# Substitutions in a nanobody against an MmcQ/YjbR family protein

The starting design was a 122-residue nanobody (VHH), set with all three CDRs and part of its framework against an MmcQ/YjbR family DNA-binding protein from Pseudonocardiaceae. The target sequence may represent one domain of that protein.

Target: MSSAEEGGASVDARLMDLMDRGYKFLHPRDGEGRVVAVVGIRAHGSVIDVLRLDAEDDVVAFRVPGDESNVLEPRKMLWRCRGEAHEVLDELLSLADDYLNADGTPVKGCWVPGEGGRAKWLAPAR

Starting nanobody: QVQLQESGGGLVQPGGSLRLSCSASGSNFRILIMGWYRQALGKQRELVANINMQGMIDYIDSVKGRFTISRDNAKNMVYLQMNSLKPEDTAVYFCNAGVILREGFRGPKTYWGQGTQVTVSS

This is the structural model for those sequences.
Amino acid sequence: MSSAEEGGASVDARLMDLMDRGYKFLHPRDGEGRVVAVVGIRAHGSVIDVLRLDAEDDVVAFRVPGDESNVLEPRKMLWRCRGEAHEVLDELLSLADDYLNADGTPVKGCWVPGEGGRAKWLAPAR
Amino acid sequence: QVQLQESGGGLVQPGGSLRLSCSASGSNFRILIMGWYRQALGKQRELVANINMQGMIDYIDSVKGRFTISRDNAKNMVYLQMNSLKPEDTAVYFCNAGVILREGFRGPKTYWGQGTQVTVSS
Repeated sequence: MSSAEEGGASVDARLMDLMDRGYKFLHPRDGEGRVVAVVGIRAHGSVIDVLRLDAEDDVVAFRVPGDESNVLEPRKMLWRCRGEAHEVLDELLSLADDYLNADGTPVKGCWVPGEGGRAKWLAPAR
Repeated sequence: QVQLQESGGGLVQPGGSLRLSCSASGSNFRILIMGWYRQALGKQRELVANINMQGMIDYIDSVKGRFTISRDNAKNMVYLQMNSLKPEDTAVYFCNAGVILREGFRGPKTYWGQGTQVTVSS
């Protein structure tokens, strides 16, 4: 695929690269079955990386501490990027993985929105 | 745009089985969010099952253990195997597809098939 071609296929390729890195994607729907948001989540090391895809020009990615109780409404952000899809996906793909420092506690997973009920446990990516 | 075509509906006795199929065209199937919804007479459309591009699956409680959703990315197909059917499963079943991002669009887009009737009666 030529890098001179337009951005639609390029965004698809970046999303596939994120999936290969261990991102899991969640798709909340409204009461009529419409997908209202797409959220990618990757828990690794001592952090959780979150990607929210609202529109081609409205994408947000952020990294939060692994003990964050609500990754979709975090109290602390260690890193953040907002912008158009190409830019944010590239920044996220370039973001170095968390290394366990001497004081770091490995994240064992995180609670994410699930079906029907409160949440489901999402195991860490490796 | 995404075009969806369902098939496999019909009349079946309680306890029977049906397999619904949905073909999708007009977009990169690998990154589509696929699902099955149903609408019984006089009721609102409700989720039955969905399967995302990574194979992560959700079911409503009333069909767990009886229904199985699957996808075949090589054939651009999504399936719903329905076992142990009950009269309560009678509905028009709709395939749907969610498209995450497309140039020129704001927000996710959701596409629906025309529906296939499933009737469970003695």

Every structure and binding outcome described here was predicted by computer, and none was measured. Numbering is sequential along each chain and follows no antibody scheme.

The nanobody's CDR1 touched target D12, on a helix, and H27, on a loop. In CDR2, N52 and Q54 hydrogen-bonded to the backbone of the target strand at F25, while M53 lay against target M19 and F25. CDR3 covered target R34 to V38 and L53 to D57, and framework residues Y37 and W112 rested on target G33.

Each step altered the best design so far, called the parent. All substitutions were in the nanobody.

## Step 1: I31->V

Shortening I31->V in CDR1 left predicted affinity about the same. Isoleucine had rested against target D12, and valine touched both D12 and M16. Elsewhere, the hydrogen bond from binder N28 to target D12 and the salt bridge from binder R106 to target D57 disappeared. The parent stayed.

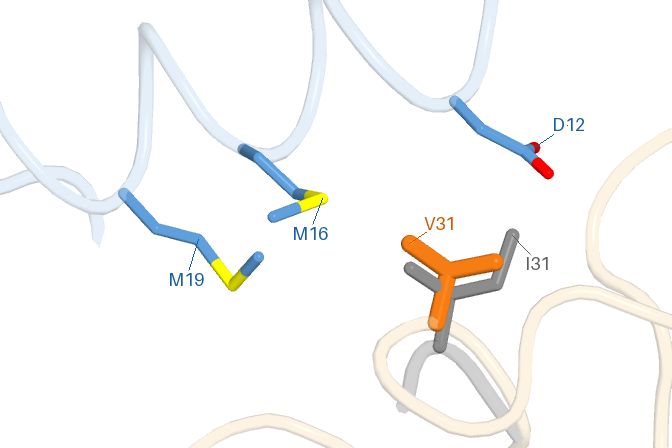
I31->V near target D12, M16 and M19, with the old side chain in gray, the new one in orange and target residues in blue. The close-ups each come from a single predicted structure, whose polar contacts are dashed; some don't hold up in repeat predictions, and the text doesn't count them.

## Step 2: E103->N

The CDR3 substitution E103->N made no real difference to the modelled interaction. Glutamate had only grazed target E56, and asparagine did likewise. Removing a negative charge near an acid might seem useful, but this position was probably too peripheral to matter much. It was not kept.

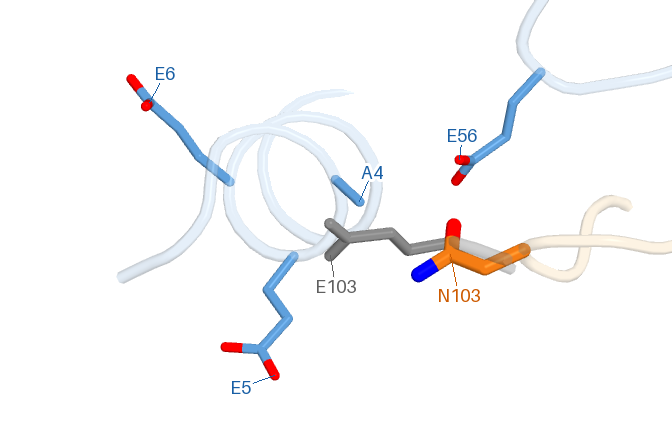
E103->N with target A4, E5, E6 and E56.

## Step 3: Q54->L + M56->R

For Q54->L + M56->R in CDR2, the predicted effect was strongly negative, and the nanobody could no longer be placed reliably. Glutamine had hydrogen-bonded to the backbone of target Y23 and F25, which a leucine side chain cannot do. Methionine had lain against target K24, where arginine would bring like charges together. Either could explain the loss, and both were discarded.

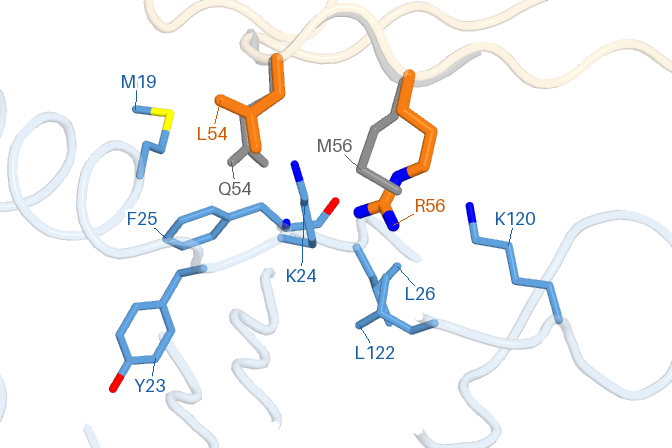
Q54->L + M56->R laid onto the parent's pose, with target M19, Y23 to L26, K120 and L122.

## Step 4: N96->R

N96->R, at the base of CDR3, was expected to reduce affinity sharply. Asparagine had just brushed target R29 and G33, and with arginine no dependable pose emerged. A long, positive side chain probably fitted poorly beside the target's own arginine. The starting design remained the parent.

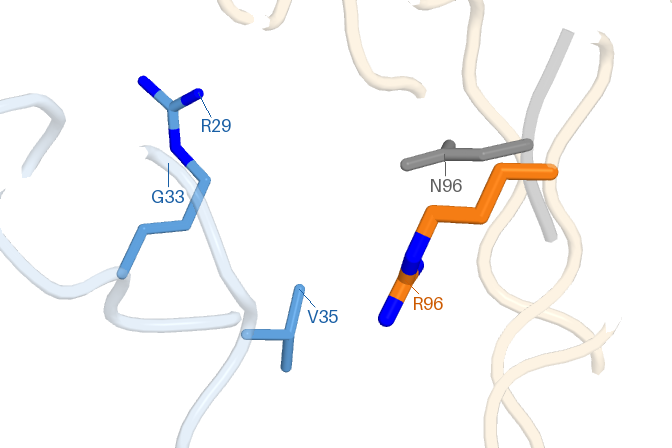
N96->R with target R29, G33 and V35.

## Step 5: N96->S

With N96->S, the modelled interaction got stronger. Serine made no lasting target contact itself, but binder Y37 gained a hydrogen bond to the backbone of target G33, even as the salt bridge from binder R106 to target D57 was lost. Taken with the arginine result, this suggested that a small residue let the target loop settle against the framework. This variant became the parent.

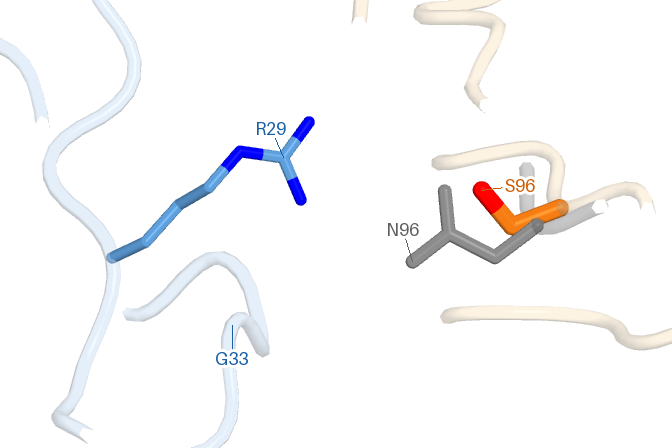
N96->S with target R29 and G33.

## Step 6: G107->E

The predicted effect of G107->E in CDR3 was large and negative. Glycine had formed a backbone-to-backbone hydrogen bond with target D54, whereas the glutamate variant had no trustworthy pose. The new side chain may have crowded that close approach while adding negative charge to an acidic patch. Glycine stayed.

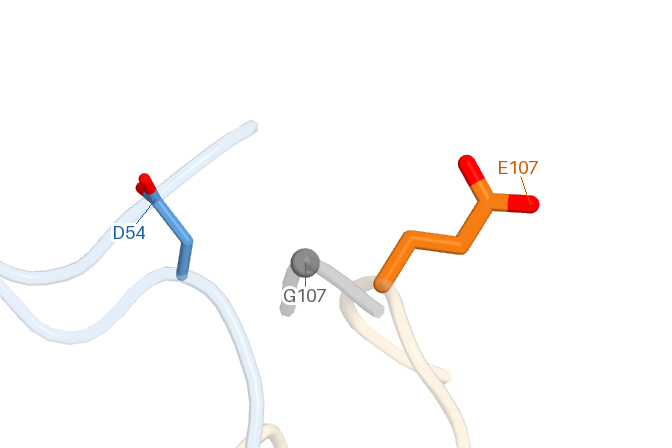
G107->E with target D54.

## Step 7: E103->Y + G107->S

Pairing E103->Y + G107->S made the modelled interaction much weaker, again leaving the placement uncertain. In the parent, E103 had touched the like-charged target E56, and G107 had held the backbone of target D54. Serine is neutral, so repulsion at 107 could not explain this result, although the bulky tyrosine might equally have been responsible. Neither was kept.

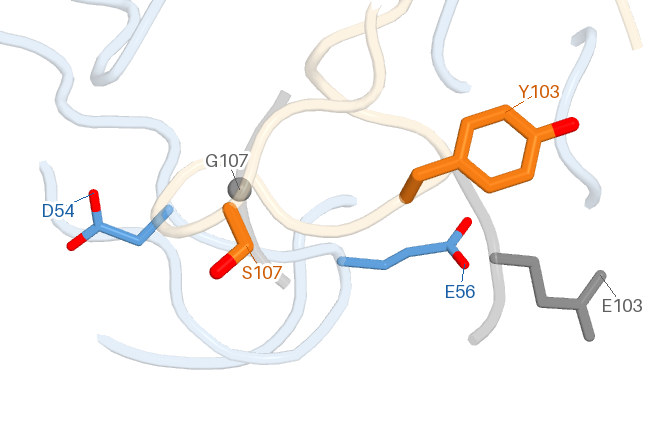
E103->Y + G107->S laid onto the parent's pose, with target D54 and E56.

## Step 8: N28->S + G107->D

N28->S + G107->D was expected to reduce affinity greatly. The pose moved, and neither new residue held on to the target, so the hydrogen bonds from binder N28 to target D12 and from binder G107 to target D54 were both gone. Binder F105 reached target A55, but binder I31, Y37 and M53 lost contacts. Aspartate was a plausible culprit given the glutamate result, though it was not tested alone. The pair was dropped.

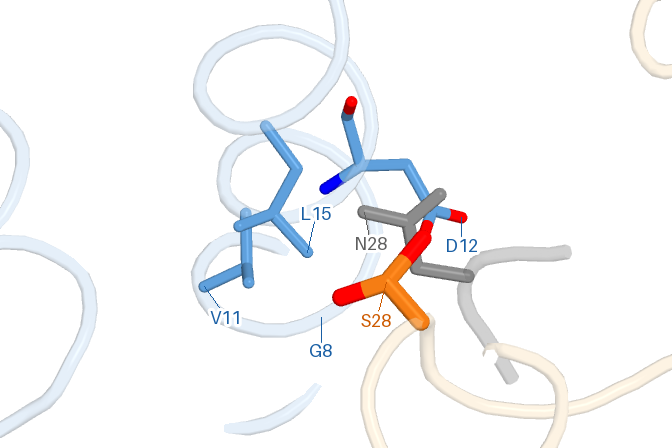
N28->S with target G8, V11, D12 and L15, with the parent laid onto the new pose.

## Step 9: D58->T

D58->T in CDR2 weakened the modelled interaction. Aspartate had packed against target E115 despite their shared charge. Threonine made no stable contact, and binder Q54 also lost touch with target K24. The aspartate apparently contributed more than the repulsion cost, perhaps because target K120 lay nearby, and it was retained.

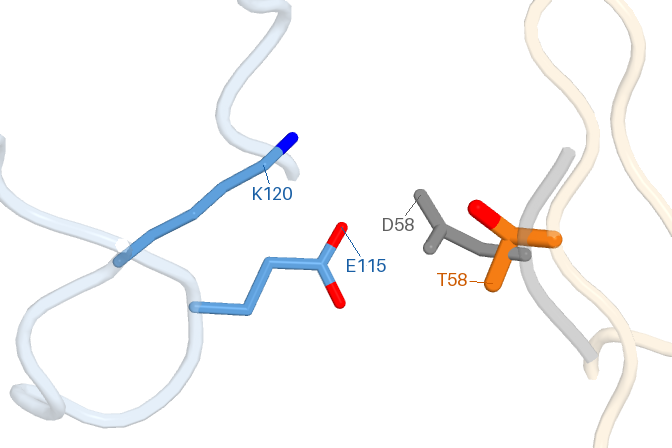
D58->T with target E115 and K120.

## Step 10: I31->F + L101->F

Introducing two aromatic rings, I31->F + L101->F, had a roughly neutral predicted effect. In CDR1, F31 extended beyond target D12 to L15, M16 and M19. In CDR3, F101 added target D54 and E56 to leucine's contacts with L53 and A55. However, binder Y37 lost its hydrogen bond to target G33. Covering more surface brought no net gain, and the parent was unchanged.

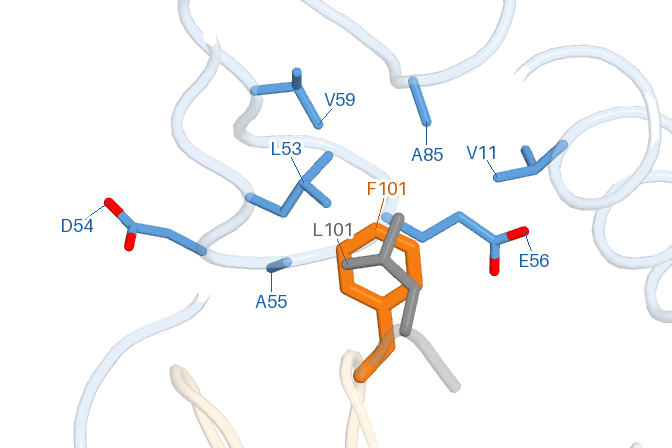
L101->F with target V11, L53 to E56, V59 and A85.

## Step 11: R30->I + G107->A

R30->I + G107->A was expected to enhance affinity. The nanobody shifted on the target. In CDR1, arginine had lain against target M16, while isoleucine took over from binder I31 in packing against target D12. Alanine exchanged glycine's hydrogen bond with target D54 for contact with A55. Binder L32 now met target H27, and binder M53 traded target F25 for M16.

A methyl group at 107 and a compact hydrophobe at 30 may have suited this new seating, but the step could not apportion credit. Both were carried forward.

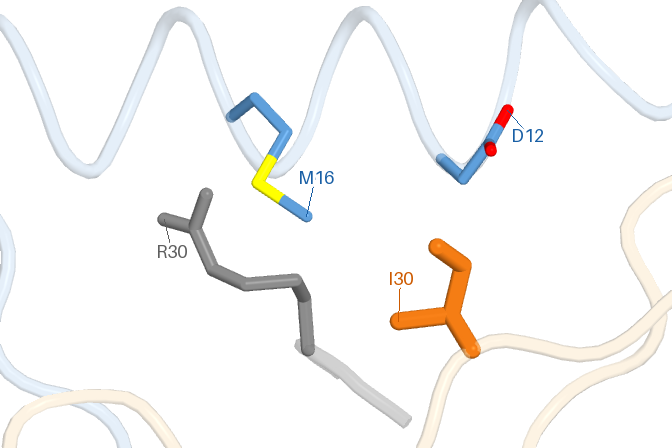
R30->I with target D12 and M16, with the parent laid onto the new pose.

## Step 12: N28->G

Predicted affinity held about level with N28->G. In the shifted pose, this CDR1 asparagine no longer had a regular target partner, and glycine had none either, which probably explains the tolerance. Binder R102 picked up contact with target D12, but the parent was not replaced.

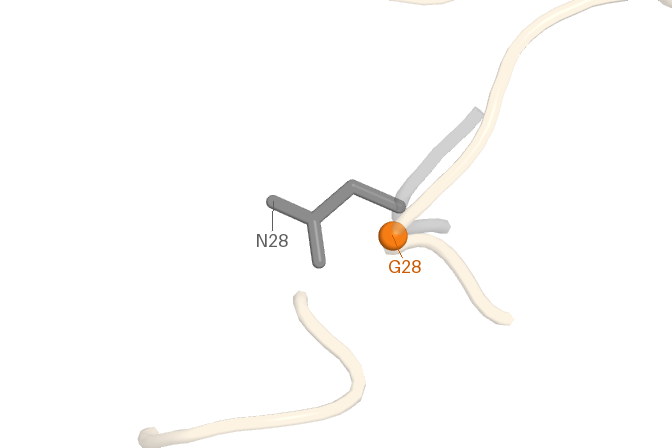
N28->G, with no target residue close enough to be drawn.

## Step 13: N50->D + P108->E

The modelled interaction became far weaker with N50->D + P108->E. In CDR2, aspartate turned a hydrogen bond with target R29 into a salt bridge, but also sat near the acidic target E115. In CDR3, proline had lain on target V35 and A37, and glutamate lost both. Binder I100, F105 and R106 lost contacts too, suggesting a wider disturbance of the loop. The substitutions were not tested separately, and neither was kept.

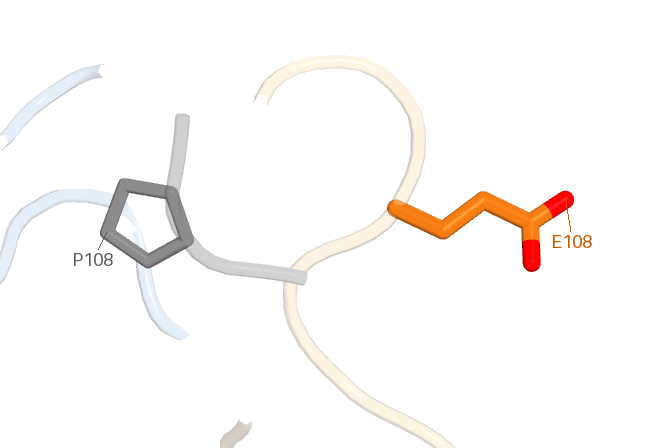
P108->E, with the parent laid onto the new pose and no target residue close enough to be drawn.

## Step 14: I33->T

For I33->T in CDR1, the predicted effect was positive. Both residues packed against target H27, so the contacts did not explain the gain. Threonine keeps isoleucine's branched shape in a smaller, more polar form, which may have suited the histidine. It joined the parent.

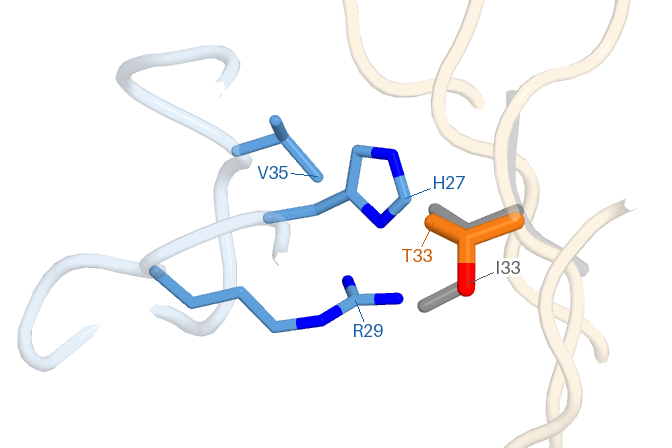
I33->T with target H27, R29 and V35.

## Step 15: I30->R

Restoring arginine with I30->R was expected to reduce affinity severely. Isoleucine had packed against target D12, and the arginine variant found no convincing pose, despite the opposite charges. Arginine had been tolerated in the earlier pose, so the need for isoleucine probably depended on the design now carrying A107 and T33. Isoleucine stayed.

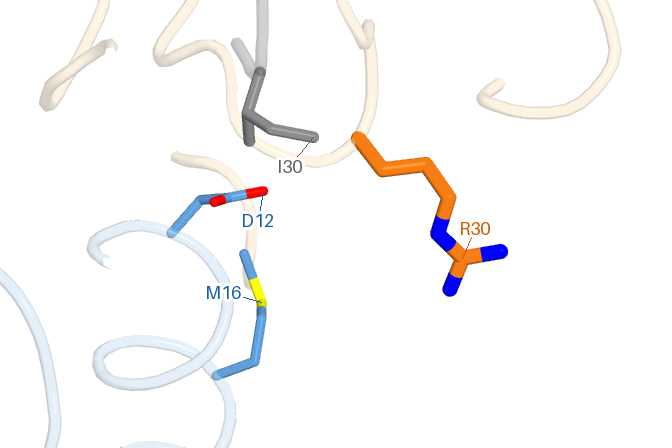
I30->R laid onto the parent's pose, with target D12 and M16.

## The final design

The best design came from step 14 and carried R30->I + I33->T + N96->S + G107->A. Its modelled interaction was far stronger than the start's, and its interface was predicted with confidence.

Final nanobody: QVQLQESGGGLVQPGGSLRLSCSASGSNFIILTMGWYRQALGKQRELVANINMQGMIDYIDSVKGRFTISRDNAKNMVYLQMNSLKPEDTAVYFCSAGVILREGFRAPKTYWGQGTQVTVSS

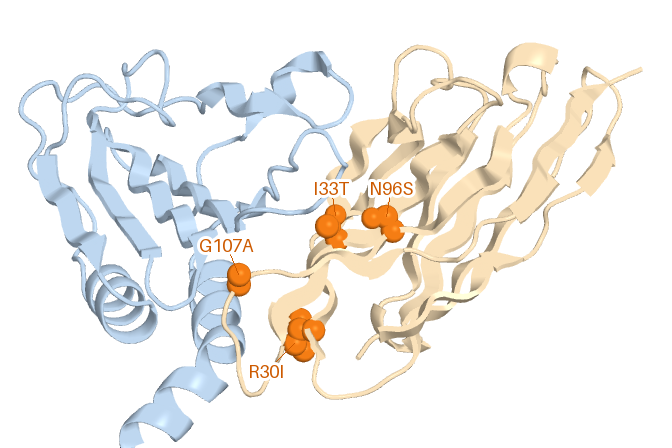
The final complex, with the target in pale blue, the nanobody in pale orange and the substituted side chains as orange spheres.

## What this target wants from a binder

Along the target helix, the predictions favored hydrophobic packing from binder I30 and M53, with binder R102 forming a salt bridge to target D12. The target strand at F25 took backbone hydrogen bonds from binder N52 and Q54, while target H27 preferred threonine to isoleucine at binder position 33.

Target R29 ended up hydrogen-bonded to neutral, polar side chains: binder Y37, N50 and the small S96. Aspartate was favored at binder position 58, where it finally formed a salt bridge with target K120. In CDR3, nonpolar F105, A107 and P108 covered the surface around target A55 and A37, with A107 accepted alongside I30.

The predictions argued against arginine at binder position 96, arginine at 30 in the final design, and an acidic residue at 107. Paired substitutions that removed binder Q54 or P108 also fared badly, and extra aromatic bulk at 31 and 101 offered no predicted benefit.